# Side-chain substitutions in a minibinder against a PDZ domain-containing protein

The target is a PDZ domain-containing protein from Pancrustacea, and the sequence used here may be a single domain of it. The binding site spans helices, strands and loops, mixing aliphatic and aromatic surfaces with several basic side chains.

Target sequence: MLTKYPEAQGPDRRRYLGITMLTLTPSIMQELQSRGNMTNRFPPDLTHGILVWKIVVGSPAYQAGLQPGDIITHINNHDINSSRDVYKFLEGRGELSMTVVRNGQRYFVSVVPEE

Starting minibinder, 70 residues: SNRKMFEEILKLVEAEDFDDAFDLLAQLAFRMGDDSISIEEFEAFQFGNDDPEAKKRIFKKFLERVKEKL

Predicted structure:
Amino acid sequence: MLTKYPEAQGPDRRRYLGITMLTLTPSIMQELQSRGNMTNRFPPDLTHGILVWKIVVGSPAYQAGLQPGDIITHINNHDINSSRDVYKFLEGRGELSMTVVRNGQRYFVSVVPEE
Amino acid sequence: SNRKMFEEILKLVEAEDFDDAFDLLAQLAFRMGDDSISIEEFEAFQFGNDDPEAKKRIFKKFLERVKEKL
Repeated sequence: MLTKYPEAQGPDRRRYLGITMLTLTPSIMQELQSRGNMTNRFPPDLTHGILVWKIVVGSPAYQAGLQPGDIITHINNHDINSSRDVYKFLEGRGELSMTVVRNGQRYFVSVVPEE
Repeated sequence: SNRKMFEEILKLVEAEDFDDAFDLLAQLAFRMGDDSISIEEFEAFQFGNDDPEAKKRIFKKFLERVKEKL
């Protein structure tokens, strides 16, 4: 009998990036707009992403030039819709090529998470 | 509602679904305008912590603080 379950256990070797992530749900985007601090910096077509809420100084994210307020929309050209998507890339190997929205402009940031 | 989010976080912690629990906790803290989550505690949750019981203790400590502000 072939029983193949997707293993639900988290990986033992999730790499370290050094950010606090806030998933941009419609509710969170509406809240940011009502507070007035970030909404005028969104591209008109922004529908998803991860807000970088906090960064650990000296971390891989810090060294790569990520900043609080950045919005990660893609990693390695894959859409990032939630923290779950980021964790998948942290469970892999190699460099992450991130598309980041900052002050209404798109940037590409390359980061190598710590093993 | 904030109370509903709180109750869902509790269920996720008991199920040891710590990634989803933390994601929802961050959303709740943001919506409440409460900066009660420290960066050091975030690191403990966002790393693949090896010890589920340690994670539960840290979550319960946070959730007690959040509950008082609901």

On the binder's second helix, D19 and D20 form salt bridges with target R14 and R84, respectively, while F30 lies among target L22, I28, E31, L32, R35 and W53. The following loop meets target K54, and the third helix rests against target Y16, T20, W53, K54 and V56.

Each variant is made from the running best, initially the starting design, and compared with it. All structures and binding effects come from computation, not experiment.

## 1. D17Q and E43L

With D17Q and E43L, predicted binding is weaker. Binder D17, in a loop, only grazes target R84, whereas E43, on the third helix, hydrogen-bonds to target Y16 and lies against V56. Leucine cannot make that bond, which may contribute, but the variant has no reliable pose in which to check this.

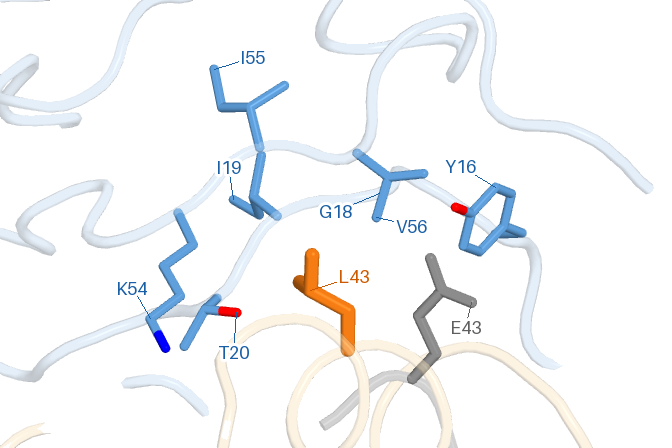
E43L laid onto the earlier pose near target Y16 and V56, with the old side chain gray, the new one orange and target residues blue. Here and below, any dashes link polar atoms that lie close in one sampled model; the text follows the consensus of the predictions, so the two can differ.

## 2. D20A and Q27I

The pair D20A and Q27I is predicted to destabilize the complex greatly. Alanine removes the carboxylate that pairs with target R84, and isoleucine puts a β-branched side chain where glutamine fits against target L22 and I28. Either could be costly, and the binder's new placement is uncertain.

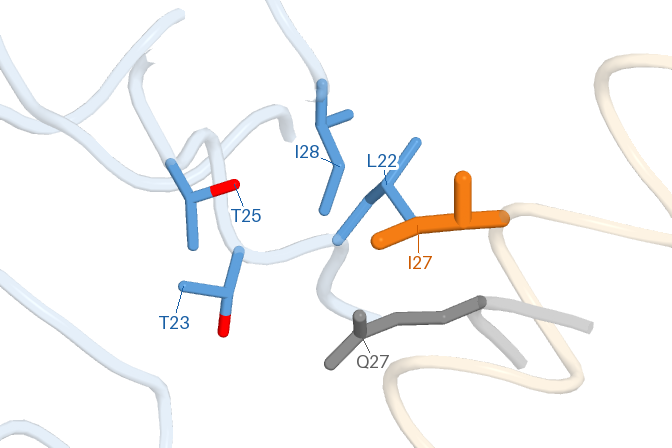
Q27I beside target L22, T23 and I28.

## 3. F30Y and F47D

Combining F30Y with F47D is expected to hurt. Tyrosine adds a hydroxyl to the ring held among target L22, I28, L32 and W53, while aspartate removes the third-helix ring that touches target Y16. No dependable pose emerges, but both substitutions plausibly disturb nonpolar packing.

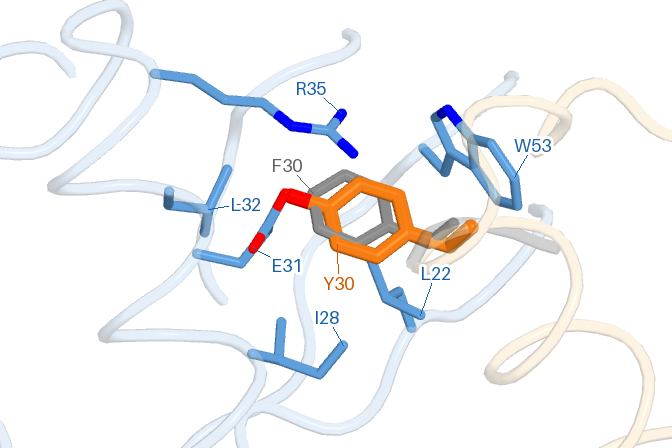
F30Y, overlaid on the earlier pose, among target L22, I28, L32 and W53.

## 4. Q27E and I37L

Q27E and I37L make the modelled interaction weaker. Glutamate brings a charge to a position touching nonpolar target L22 and I28, a possible penalty. Binder I37, in a loop, holds target K54 through a backbone hydrogen bond that leucine could also make, so without a trustworthy new structure its part is unexplained.

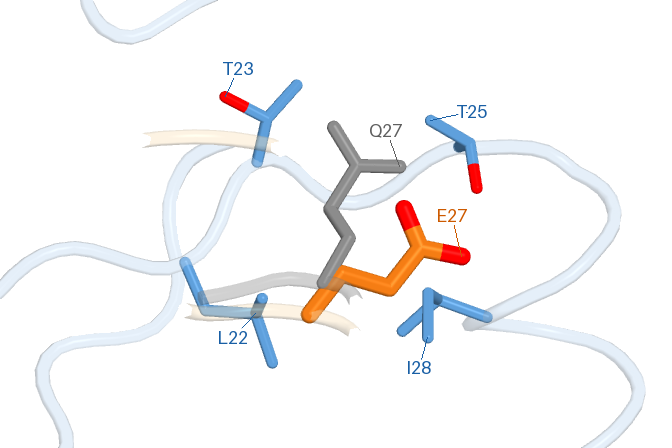
Q27E next to target L22, T25 and I28.

## 5. D23N and A29L

Predicted binding is about the same with D23N and A29L. Asparagine keeps the aspartate's hydrogen bond to target S83 and exchanges T23 for Y87, while leucine packs against target W53, which alanine scarcely reaches. The pose shifts, however, separating binder R31 from target S27 and I28, and binder I39 from target V56. Gains and losses may cancel, and neither substitution is kept.

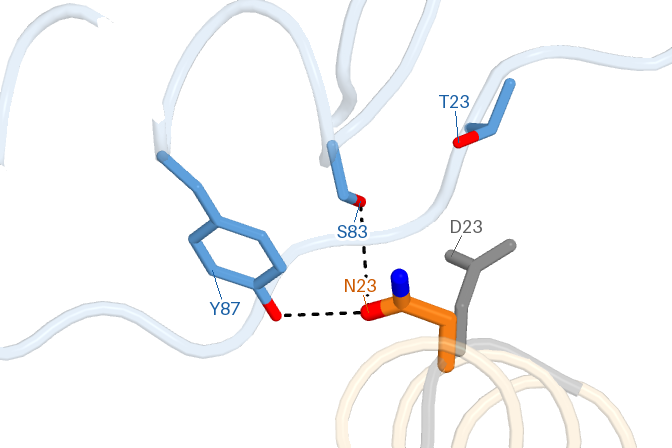
D23N with target T23, S83 and Y87.

## 6. F30R and F47Y

After F30R and F47Y, the modelled interaction gets much weaker. Arginine puts a positive charge in the largely hydrophobic pocket occupied by binder F30, close to target R35. This seems more disruptive than adding a hydroxyl to the ring beside target Y16, although the pose is unresolved and the effects cannot be separated.

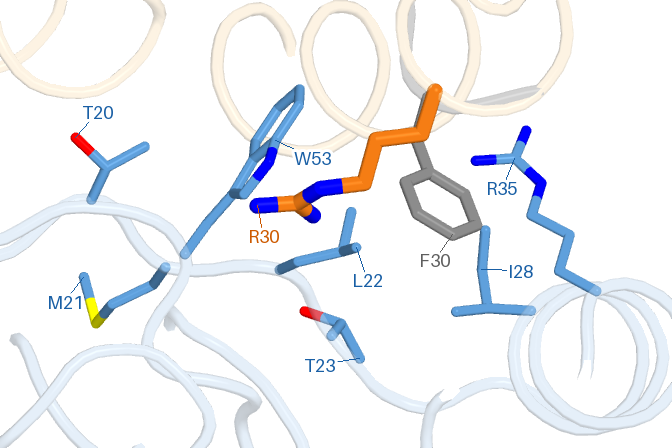
F30R, superimposed on the earlier pose, near target L22, I28, R35 and W53.

## 7. D20E and R31Q

D20E together with R31Q is expected to hurt severely. Glutamate keeps the charge that pairs with target R84, but its extra length may spoil the geometry. Glutamine shortens and neutralizes a second-helix side chain that hydrogen-bonds to target S27 and leans on I28. The new contacts cannot be assigned with confidence.

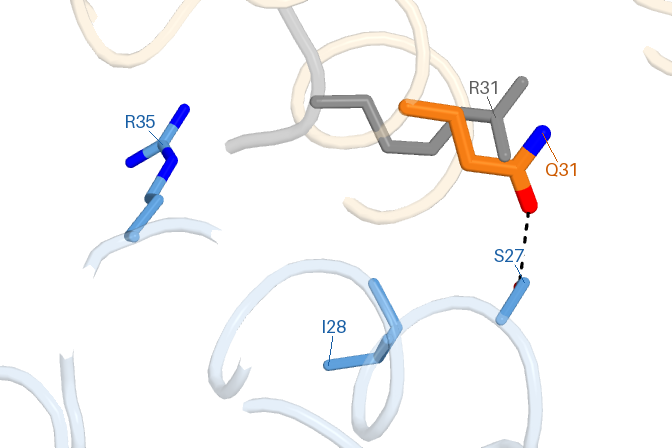
R31Q near target S27, I28 and R35.

## 8. Q46F and G48E

Q46F and G48E leave predicted binding essentially unchanged. On the third helix, binder Q46 only brushes the target and G48 has no lasting contact, and neither replacement finds a steady partner. In a shifted pose, binder E40 reaches target V56, while binder R31 and I39 lose their packing. The starting design remains the running best.

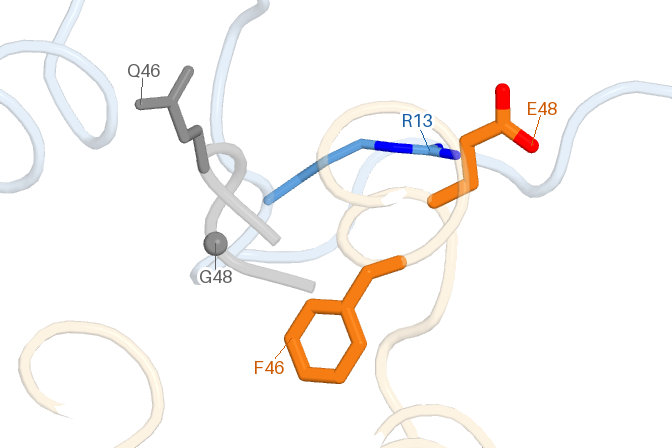
Q46F and G48E with target R13, the old binder laid onto the new pose.

## 9. D23H and F30Y

Predicted binding is far weaker with D23H and F30Y. Histidine places a bulky ring where aspartate hydrogen-bonds to target T23 and S83, and tyrosine again adds polarity near target W53. No convincing pose results. The loss exceeds that of variant 3, which hints at a cost from histidine without isolating it.

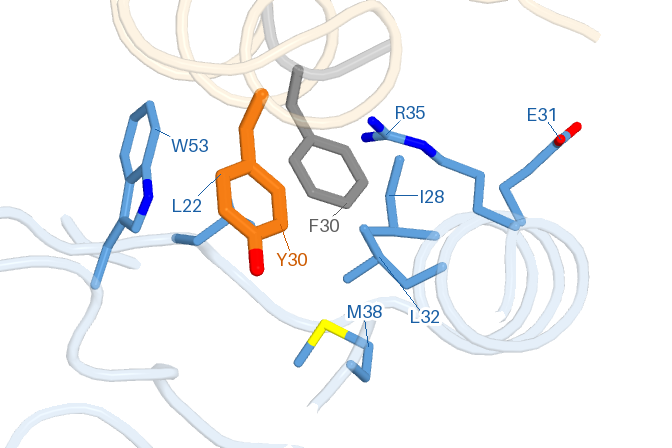
F30Y surrounded by target L22, L32, R35, M38 and W53.

## 10. D17H and F42Y

Introducing D17H and F42Y is predicted to destabilize the complex. Binder F42, on the third helix, rests on target T20 and W53, where an added hydroxyl may lack room or a partner. Binder D17 has only marginal contact with target R84, making it the less obvious cause, but the variant's geometry is uncertain.

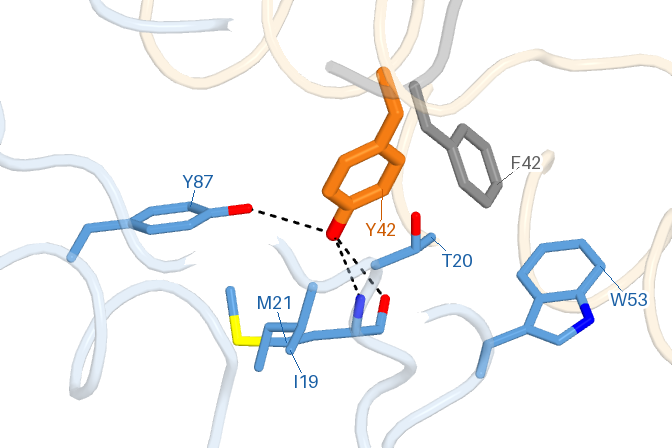
F42Y beside target T20, M21, W53 and Y87.

## 11. R31Q and I37M

The modelled interaction gets weaker with R31Q and I37M. Glutamine may fail to reproduce the arginine's contacts with target S27 and I28, while methionine alters the loop residue that has a backbone hydrogen bond to target K54. Both variants containing R31Q fare poorly and lack a clear pose, though each carries a second substitution.

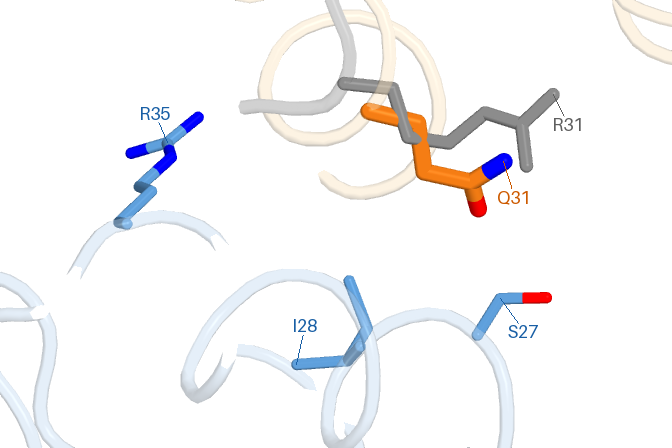
R31Q alongside target S27, I28 and R35.

## 12. D17E and F42Y

Pairing D17E with F42Y is expected to hurt. This time the binder keeps its negative charge near target R84, yet it still cannot be placed reliably. The agreement with variant 10 suggests that tyrosine suits target T20 and W53 less well than phenylalanine, although both variants also replace binder D17.

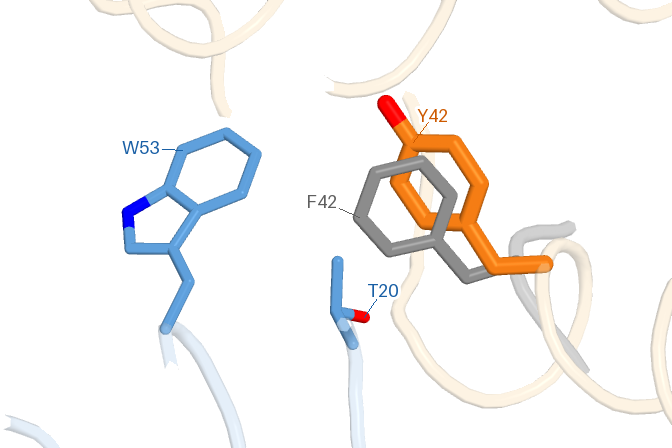
F42Y with target T20 and W53.

## 13. D19S and R31M

D19S and R31M make little difference to predicted binding. Serine replaces the salt bridge to target R14 with a hydrogen bond and gives up packing against Y87. Methionine loses the bond to target S27 but lies along I28 and E31. Each position retains some contact, which may explain the tolerance. Neither substitution is carried forward.

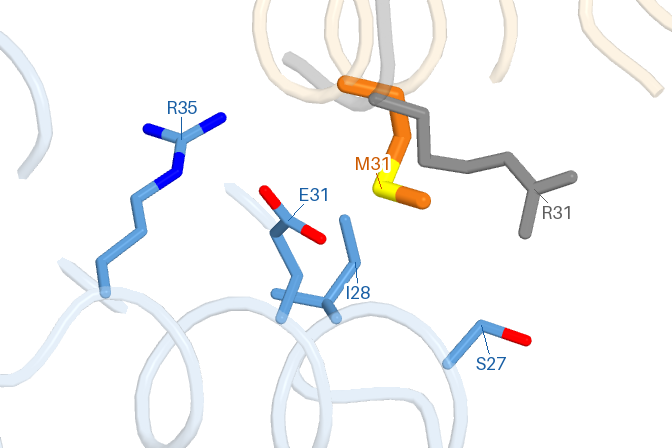
R31M near target S27, I28 and E31.

## 14. G33Q and D50R

With G33Q and D50R, predicted binding is stronger. Neither original loop residue touches the target consistently. Glutamine now packs against target R35, and arginine just reaches target D12, although binder R31 loses its hydrogen bond to target S27. The added packing, the charge reversal near an acidic residue, or both may account for the gain. This variant becomes the running best.

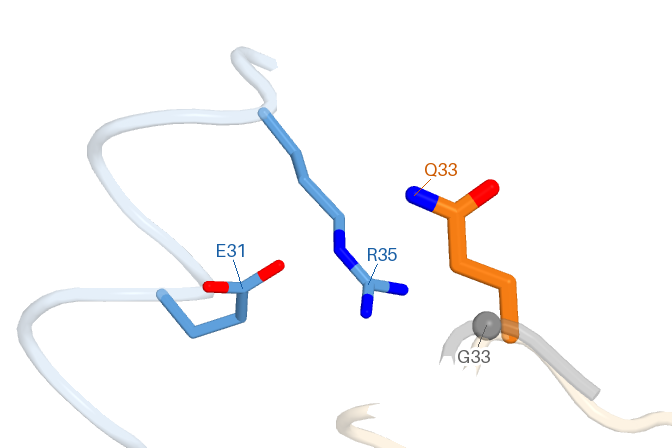
G33Q beside target E31 and R35.

## 15. A29L and A44R

Adding A29L and A44R is predicted to stabilize the complex. Binder A29 now touches target W53, and leucine keeps that contact with a larger nonpolar side chain. On the third helix, arginine skims target V56, where alanine has no steady partner.

The pose shifts: binder E40 gains a salt bridge to target K54, binder D23 trades its bond to target T23 for one to Y87, and binder Q27 and R31 leave target I28. Because A29L brings no net gain in variant 5, the benefit may depend on A44R or on context. Both substitutions join the running best.

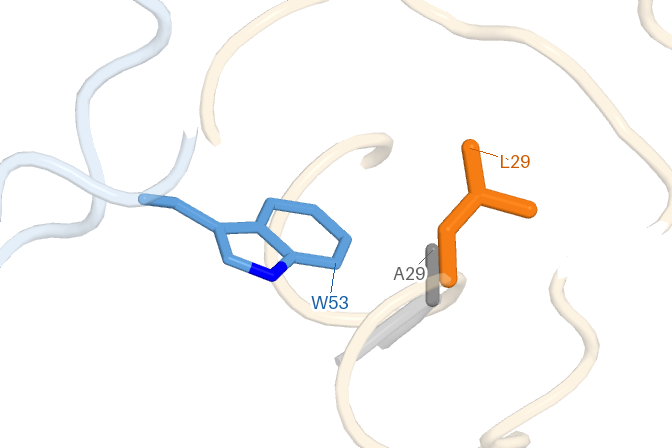
A29L next to target W53.

## 16. F30Q and E40Y

F30Q and E40Y make predicted binding much weaker. Glutamine removes the aromatic ring from the pocket around target L22, L32 and W53, and tyrosine cannot keep the salt bridge to target K54. No credible pose is found. The result fits a preference for phenylalanine at binder position 30, although the lost charge may also matter.

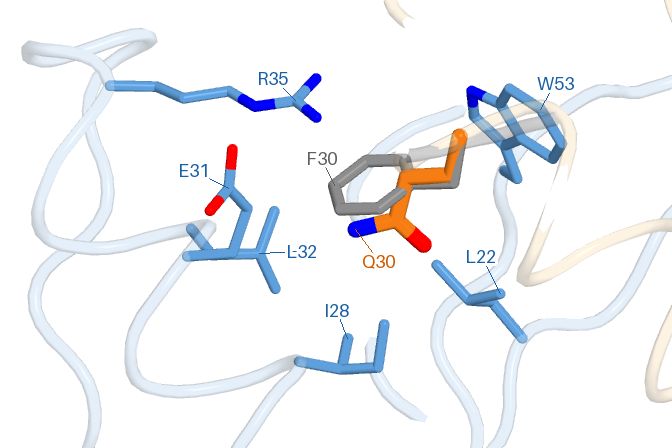
F30Q, placed on the earlier pose, among target L22, I28, L32 and W53.

## 17. E43G and G48K

The modelled interaction gets stronger with E43G and G48K. Glycine gives up the hydrogen bond that binder E43 now makes to target T20. Lysine, at a previously unengaged position, bonds to the backbone of target R14. Next to it, binder F47 gains a backbone hydrogen bond to target R14 and packing against R14 and R15, while binder E40 loses its salt bridge.

Closer engagement of this target loop probably outweighs the losses. Lysine can donate a hydrogen bond to a backbone carbonyl, unlike the glutamate of variant 8, but glycine may also help by making room. Both substitutions are carried forward.

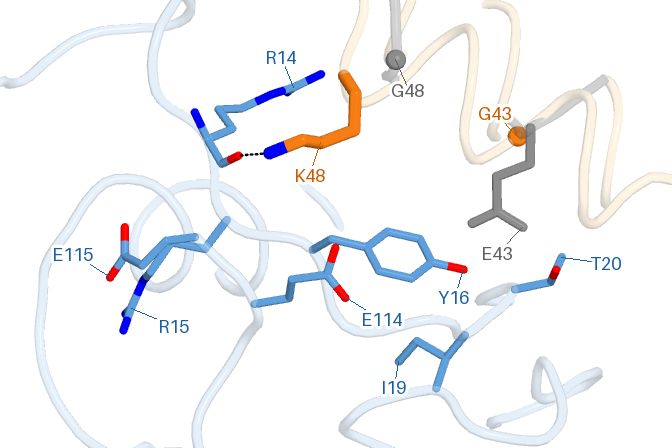
G48K and E43G with target R14, R15, Y16 and T20.

## 18. R31I and R50W

R31I combined with R50W is expected to hurt. In the running best, binder R31 again hydrogen-bonds to target S27, whereas isoleucine merely grazes target E31 and R35. Tryptophan exchanges the arginine's contact with target D12 for packing against Y5, P6 and A8, and binder F47 loses its backbone bond to target R14.

Binder E40 regains its salt bridge, and binder K55 no longer sits close to the like-charged target R14, but these changes apparently do not repay the lost polar contacts. The variant is set aside.

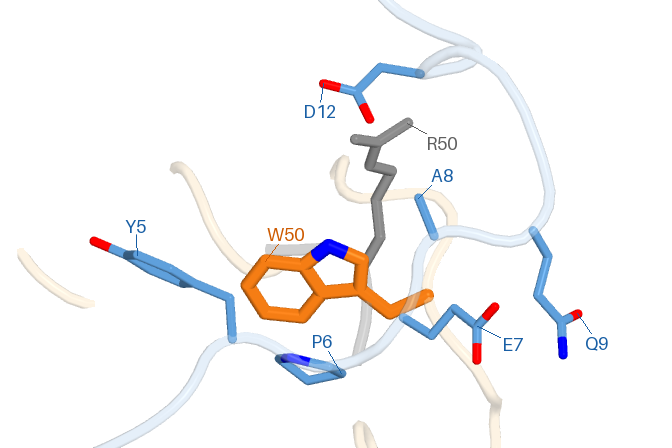
R50W near target Y5, P6, A8 and D12.

## The final design

Variant 17 is the best overall, carrying A29L, G33Q, E43G, A44R, G48K and D50R. Its predicted binding is far stronger than that of the starting design, and its interface is modelled with confidence.

Final sequence: SNRKMFEEILKLVEAEDFDDAFDLLAQLLFRMQDDSISIEEFGRFQFKNRDPEAKKRIFKKFLERVKEKL

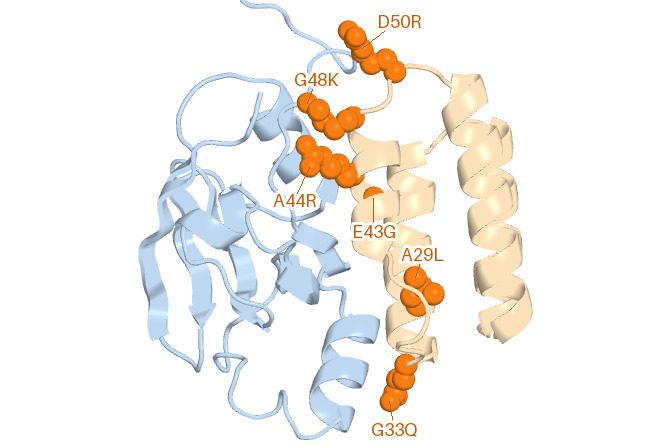
The whole final complex, with the target pale blue, the binder pale orange and side chains that differ from the start as orange spheres.

## What the target wants from a binder

The predictions favor a hydrophobic center on the binder's second helix. F30 fits among target L22, L32, R35 and W53, with binder A26 and L29 also covering W53 and binder Q27 touching target I28. Nearby, carboxylates suit the basic and polar surface: binder D19 and D20 pair with target R14 and R84, and binder D23 hydrogen-bonds to target Y87. Serine at binder position 19, asparagine at 23 and methionine at 31 are tolerated in the pairs tested.

On the third helix, the predictions favor an aromatic F47 against target R14, R15, Y16, Y87 and L90, with binder I39 and E40 against target K54. Every improvement includes a long polar side chain at a previously unengaged position. In the final model, binder Q33 meets target R35, binder R44 lies on target Y16 and pairs with E114, binder K48 bonds to the backbone of target R14, and binder R50 touches target D12.

The predictions disfavor variants that make binder F30 more polar, replace D20, Q27 or F47, add a hydroxyl to F42, or put glutamine at position 31. Because all substitutions come in pairs, these preferences remain inferences. Together they favor preserving the central phenylalanines and the aspartate facing target R84 while extending contacts around the rim.